Substitutions in a minibinder against a Streptococcus bacteriocin

The binder covers a surface of the Streptococcus bacteriocin where two helices and their connecting loop present hydrophobic side chains bordered by charged ones. The effects on binding described here may be plausible, but they and the structures are computed, not measured.

Target sequence: MPSEKEILDALSKVYSEQVIQADDYFRQAIFELASQLEKEGMSSLLATKIDSLINQYILTHQFDAPKSIFDLSRLVKTKASHYKGTAISAIMLGSFLSGGPK

Starting binder, 93 residues: SIAEVIARLYKELENPTLEALAKMKEYLKEIAEEYSGNKKIQAVYTASIALIEKLERQLKAGAPEVSPENKDRLTFAVELMESVVLEHDAANN

Folding the sequences together gives this model.
């Protein structure tokens, strides 16, 4: 299972991407999630927020995203499954994709 | 069945040739048509087709294969489509 440190390191890698730095919305959102993770620790809600943000980025860029984005996505999907305890369904991941940036 | 269509998508990921990519577009279209009223499924469909068409252009331009990175992107797209289809079916059954 990925540790809180692994997720924080993955968020840091995403934060340092030039394409993320150039996108004020995603840059600030990643920073806020990393800060919340550091202050409050990992939770089901926080895993959900990270997953939603990453999928939003991926879809709006038509899967053209840096490797670090996909790496974070995989870590968070694993962690989300762990926090739900049983078969974390694709339903949980899918429901957070509905909003997309407008 | 949609479960069979999704299984075919996973099969084509094993060797994503131009022929495989064309089949994947057909299968994704079948899913999108079955779920025409679901905005999440349509968004995943649209983004997935854009990815596949980019990869087709790269192969036609002389790329020797779909790269491991792009194969991971294709895999992620199929997993995401499966996930939003399951969410839809759970909400309507």
């Amino acid at each position: 299972m990925p540790s809180e440190k692994e997720i924080l390191d993955a968020l840091s890698k995403v934060y340092s991407e030039q394409v993320i730095q150039a996108d004020d919305y995603f840059r600030q959102a990643i920073f806020e999630l990393a800060s919340q993770l550091e202050k409050e620790g990992m939770s089901s809600l926080l895993a959900t927020k990270i997953d939603s943000l990453i999928n939003q980025y991926i879809l709006t860029h038509q899967f053209d995203a840096p490797k670090s984005i996909f790496d974070l996505s995989r870590l968070v999907k694993t962690k989300a499954s762990h926090y739900k305890g049983t078969a974390i369904s694709a339903i949980m991941l899918g429901s957070f994709l509905s909003g997309g940036p407008k | 069945s949609i479960a069979e269509v999704i299984a075919r998508l996973y099969k084509e990921l094993e060797n994503p040739t131009l022929e495989a990519l064309a089949k994947m577009k057909e299968y994704l279209k079948e899913i999108a048509e079955e779920y025409s009223g679901n905005k999440k499924i349509q968004a995943v469909y649209t983004a997935s087709i854009a990815l596949i068409e980019k990869l087709e252009r790269q192969l036609k331009a002389g790329a020797p294969e779909v790269s491991p990175e792009n194969k991971d992107r294709l895999t992620f797209a199929v997993e995401l489509m499966e996930s939003v289809v399951l969410e839809h079916d759970a909400a309507n059954n």

The binder's third and fourth helices lie against target L59, F63 and F70, with salt bridges to target D64 and R74. Each trial makes substitutions in the incumbent, the best binder so far.

Trial 1. K to M at position 54 replaces a lysine paired with target D64. What this variant does to predicted binding, relative to the incumbent, is essentially nothing, and it is not kept. The binder shifts and methionine finds no lasting partner, suggesting that this salt bridge is dispensable.

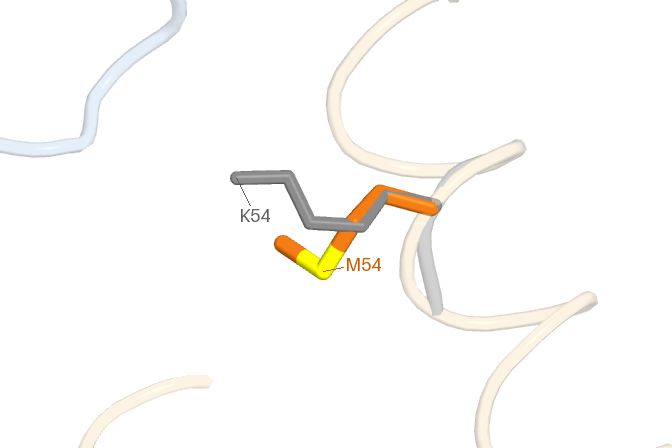
K to M at position 54, with the old binder overlaid on the new pose; close-ups show old side chains gray, new ones orange and target residues blue, though none is near enough here. Each close-up shows one of several predicted models, with close polar atoms joined by dashes; the text follows the consensus of the predictions, so the two can differ.

Trial 2. L to E at position 51 and D to Q at position 72 replace residues touching target F63 and R74, respectively. This form is predicted to grip the target far less tightly and is dropped. It cannot be placed reliably. A carboxylate against a phenyl ring is plausibly costly, but neither substitution is isolated.

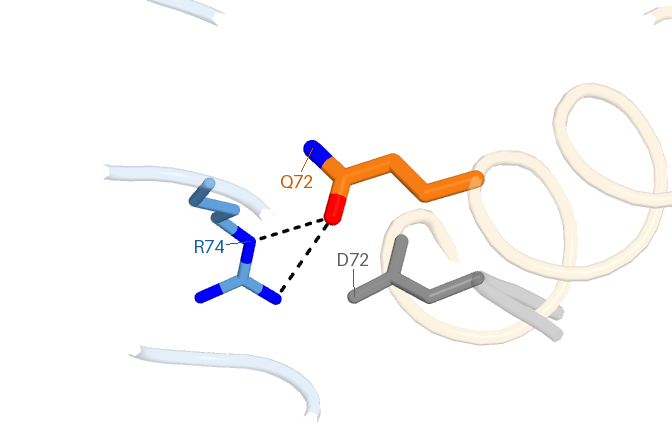
D to Q at position 72, beside target R74.

Trial 3. A to Q at position 47 enlarges a residue against target L59 and F63, while E to T at position 87 changes one without a stable contact. When introduced together, they impair modelled binding and are discarded. The pose is uncertain; glutamine may not fit the alanine's space.

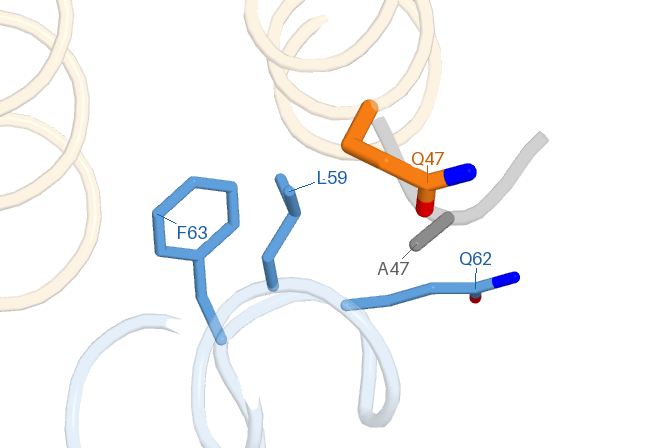
A to Q at position 47, with target L59, Q62 and F63.

Trial 4. D to L at position 72 removes the charge paired with target R74. The computed effect on binding is negligible, so the incumbent stays. Leucine only grazes that arginine, which suggests the salt bridge adds little.

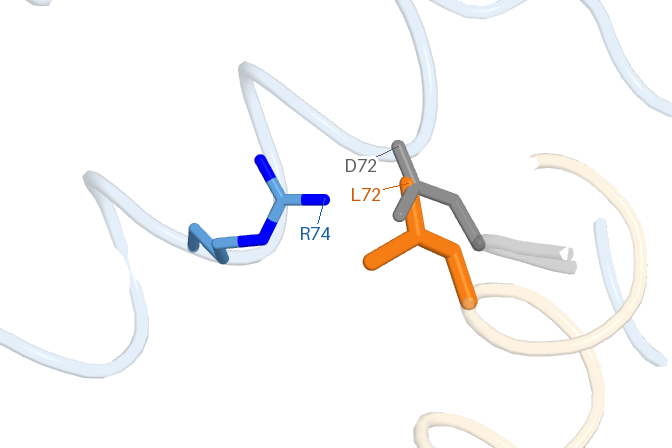
D to L at position 72, beside target R74.

Trial 5. L to I at position 80 reshapes a side chain resting on target L59. The isoleucine form is expected to hold the target less tightly and is set aside. No dependable pose emerges. Since both residues are hydrophobic, shape probably matters here.

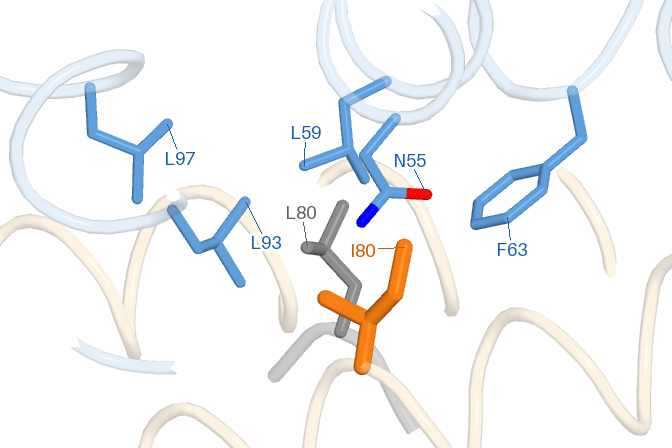
L to I at position 80, with target N55, L59 and F63.

Trial 6. L to G at position 80 removes that side chain from target L59 altogether. In this binder, glycine impairs predicted binding and is rejected. Placement is again unclear, but lost packing and a more flexible helix are plausible causes.

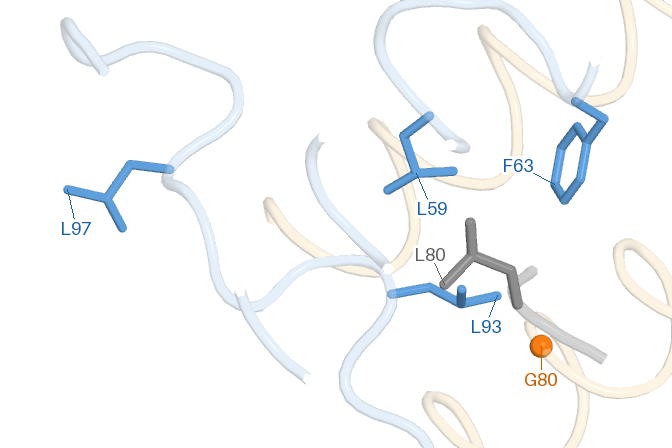
L to G at position 80, with target L59, F63, L93 and L97.

Trial 7. F to S at position 76 removes a ring touching target I58, F63, F70, S73 and K77. The variant does essentially nothing to modelled binding and is not retained. In a shifted pose, serine touches target F70 and hydrogen-bonds to target R74, while binder L80 reaches target F63. These gains may offset the missing ring.

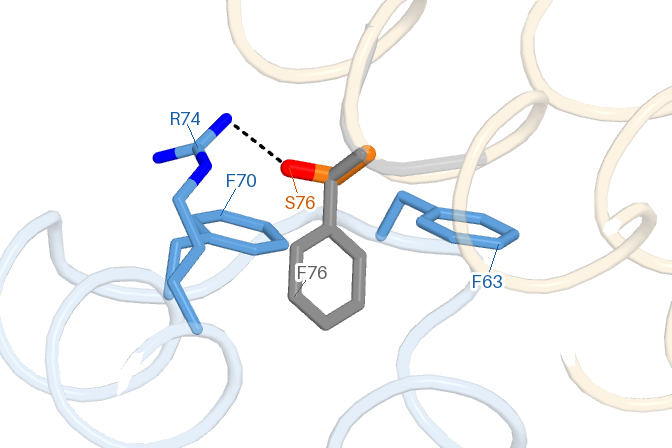
F to S at position 76, overlaid in the new pose with target F63, F70 and R74.

Trial 8. V to D at position 44 and D to H at position 72 alter contacts with target L59 and R74, respectively. This form has a weaker predicted grip, and the incumbent stands. There is no trustworthy pose to inspect. Charge beside the target leucine may be responsible, though histidine could contribute.

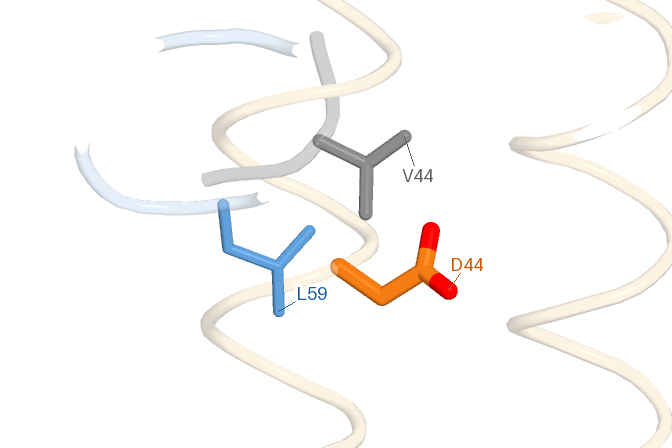
V to D at position 44, beside target L59.

Trial 9. F to H at position 76 changes the ring lying among target I58, F63, F70, S73 and K77, and E to N at position 87 changes a residue with no regular partner. Together they have no appreciable effect on computed binding, and neither is kept. The binder moves, histidine retains the three hydrophobic partners, and binder L80 gains target F63, perhaps compensating for the smaller ring.

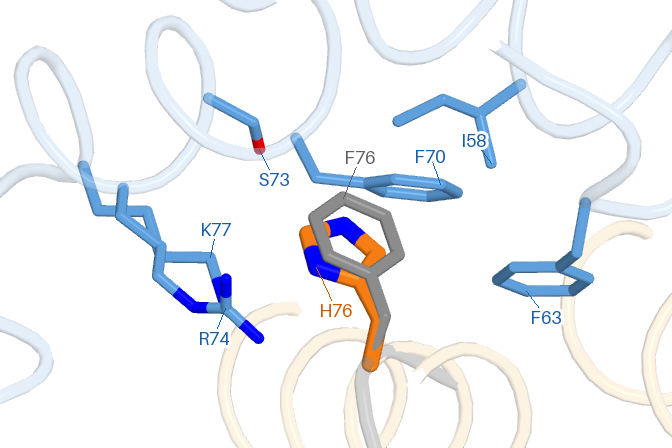
F to H at position 76, overlaid in the new pose with target I58, F63 and F70.

Trial 10. R to E at position 73 replaces an arginine that pairs with target D64, hydrogen-bonds to the backbone of target F63 and A65, and lies against target F63 and F70. The reversal leaves predicted binding about level with the incumbent, which remains. In an altered pose, glutamate still touches both rings despite the like charge of target D64 nearby. Packing may matter more than charge here.

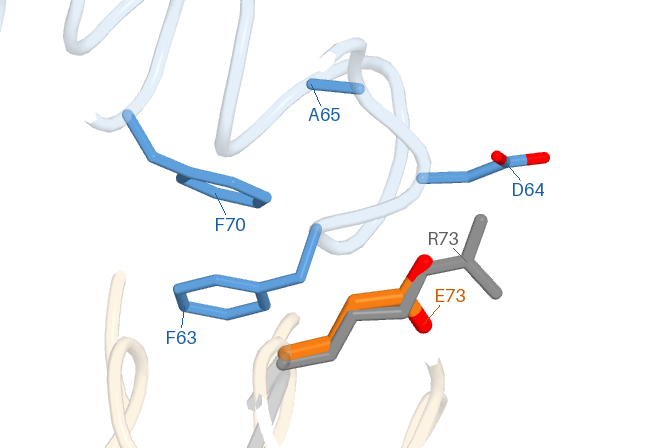
R to E at position 73, overlaid in the new pose with target F63, D64, A65 and F70.

Trial 11. A to S at position 47 and A to I at position 77 replace two alanines against target F63, the first also touching target L59. This form is modelled to grip less tightly and is dropped. Its pose is unresolved; added polarity, added bulk or both may disturb a close hydrophobic fit.

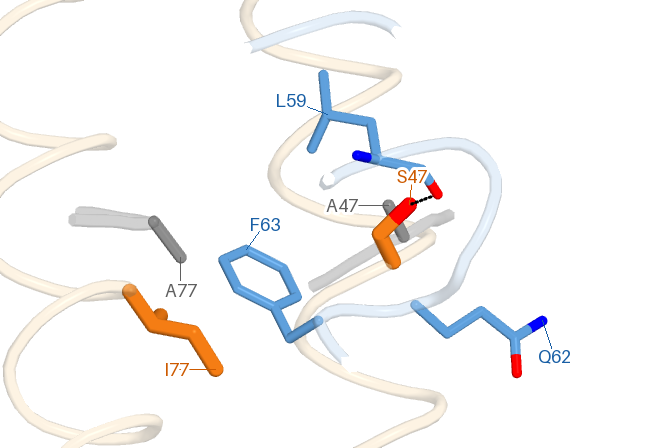
A to S at position 47 and A to I at position 77, with target L59, Q62 and F63.

Trial 12. E to V at position 87 replaces a glutamate with no persistent target contact. When introduced, valine has essentially no effect on predicted binding and is not adopted. It touches target G94 while binder F76 loses target K77, possibly an even exchange.

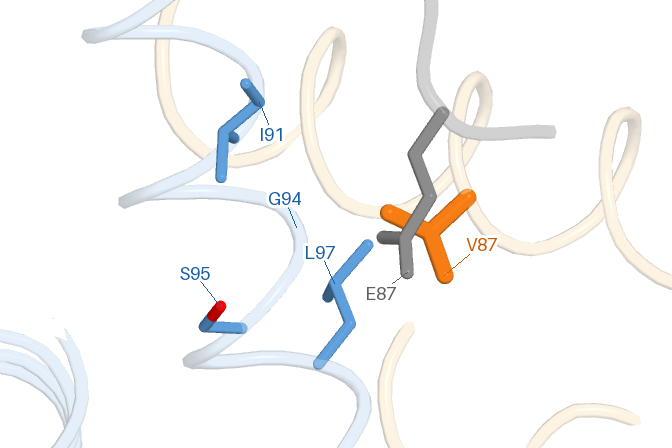
E to V at position 87, with target I91, G94, S95 and L97.

Trial 13. L to F at position 51 enlarges a residue on target F63, and V to S at position 84 changes one lacking a steady partner. What this variant does to predicted binding is improve it, and it becomes the incumbent. The pose adjusts, with phenylalanine on target F63 and serine making no lasting contact. Packing between the rings may help, but the credit cannot be divided.

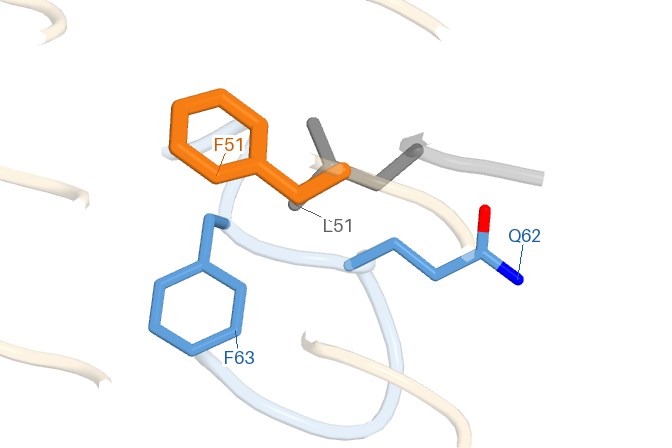
L to F at position 51, with target Q62 and F63.

Trial 14. L to W at position 80 replaces the leucine on target L59. The tryptophan form is predicted to grip more tightly and is carried forward. Its ring spans target N55, I58, L59 and F63. As the pose shifts, binder K54 gains a salt bridge to target D64, while binder V44 and F76 lose packing against target L59 and K77, respectively. The broad indole probably covers surface that leucine, isoleucine and glycine cannot.

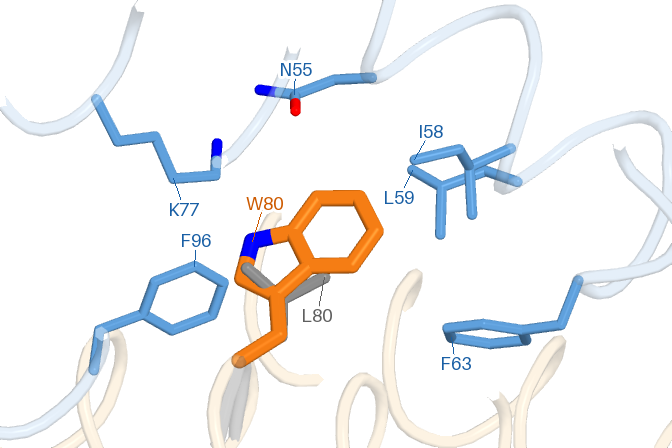
L to W at position 80, overlaid in the new pose with target N55, I58, L59 and F63.

Trial 15. F to R at position 76 replaces a ring now touching target I58, F63, F70, S73, R74 and F96. When introduced into this binder, arginine severely impairs computed binding and is rejected. No reliable pose results. Its charge probably suits neither the hydrophobic residues nor target R74.

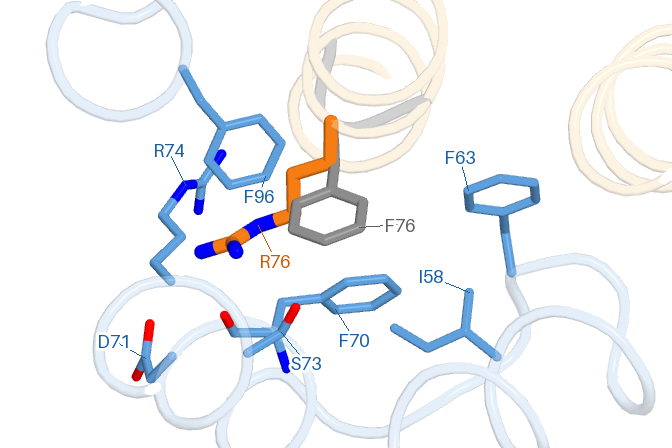
F to R at position 76, overlaid in the earlier pose with target F63, F70, R74 and F96.

Trial 16. F to A at position 76 trims that same widely contacting side chain to a methyl group. The variant greatly reduces predicted binding, and the incumbent stays. The binder shifts, alanine reaches only target F70, and binder R73 loses its hydrogen bond to the target F63 backbone. Serine's earlier tolerance may reflect its hydrogen bond, or the ring may matter more in the present binder.

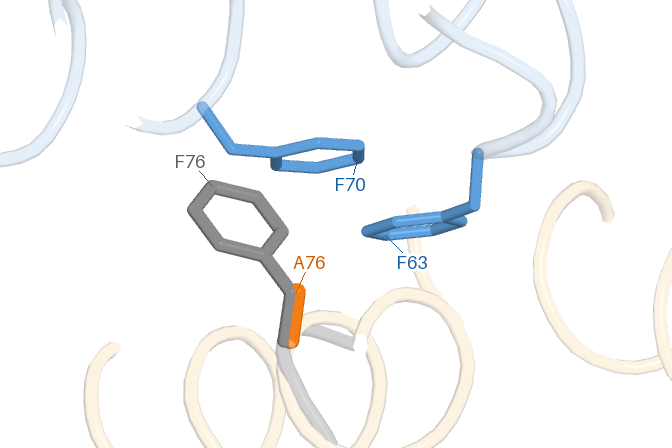
F to A at position 76, overlaid in the new pose with target F63 and F70.

Trial 17. E to Q at position 82 neutralizes a residue hydrogen-bonded to target S95. The glutamine form is expected to hold the target more tightly and becomes the incumbent. Glutamine rests on target I91, and in the shifted pose binder F76 and E79 meet target M92 while binder E87 meets target I88. Losing the charge may let the helix settle against this hydrophobic stretch.

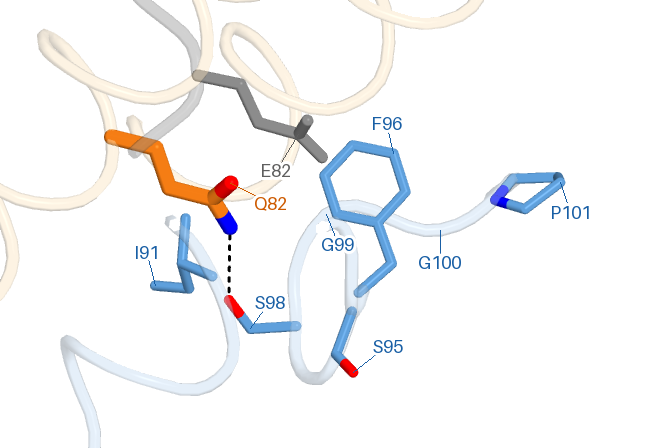
E to Q at position 82, with target I91, S95 and F96.

Trial 18. V to L at position 44 lengthens a residue just brushing target L59 and F63, and F to L at position 76 replaces the ring against target I58, F63, F70, S73, R74 and M92. Together they impair predicted binding and are discarded. Binder L44 now packs against both its neighbours, but binder L76 touches only target F70, R74 and K77. The pose moves, and binder R73, E79 and W80 each lose a contact, although binder D72 gains a backbone hydrogen bond. The missing ring is a plausible cause, but its effect is not isolated.

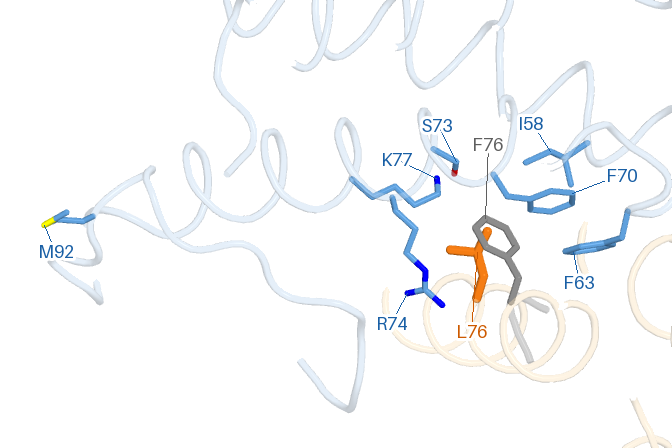
F to L at position 76, with target F63, F70, R74, K77 and M92.

The best design comes from trial 17 and is predicted to bind far better than the start. It carries L to F at position 51, L to W at position 80, E to Q at position 82 and V to S at position 84.

Final binder: SIAEVIARLYKELENPTLEALAKMKEYLKEIAEEYSGNKKIQAVYTASIAFIEKLERQLKAGAPEVSPENKDRLTFAVEWMQSSVLEHDAANN

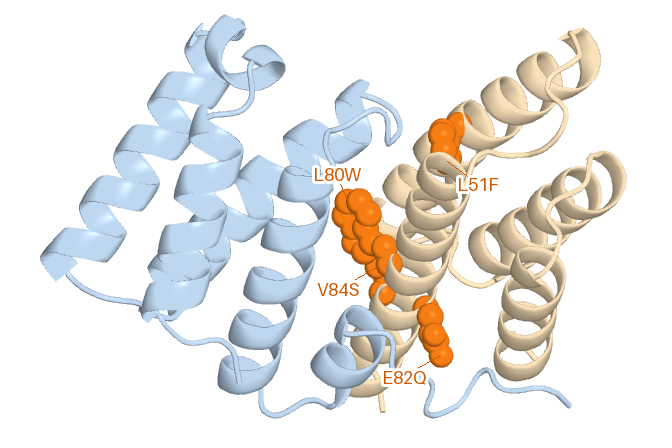
The final complex, with the target pale blue, the binder pale orange and substituted side chains as orange spheres.

The predictions favor aromatic side chains over the patch formed by target I58, L59, F63 and F70. Binder W80 and F76 carry much of this packing, joined by binder F51, whose apparent benefit is seen only alongside S84. Small alanines at binder positions 47 and 77 seem to suit the close approach to target F63, and neutral glutamine at position 82 is favored beside target I91. The salt bridges from binder positions 54, 72 and 73 appear individually dispensable, at least in the starting design.

The predictions disfavor isoleucine or glycine at binder position 80 and, in the tryptophan-bearing binder, arginine or alanine at position 76. On the weaker evidence of paired substitutions, they also favor keeping acidic residues out of positions 44 and 51, and larger or more polar ones out of positions 47 and 77.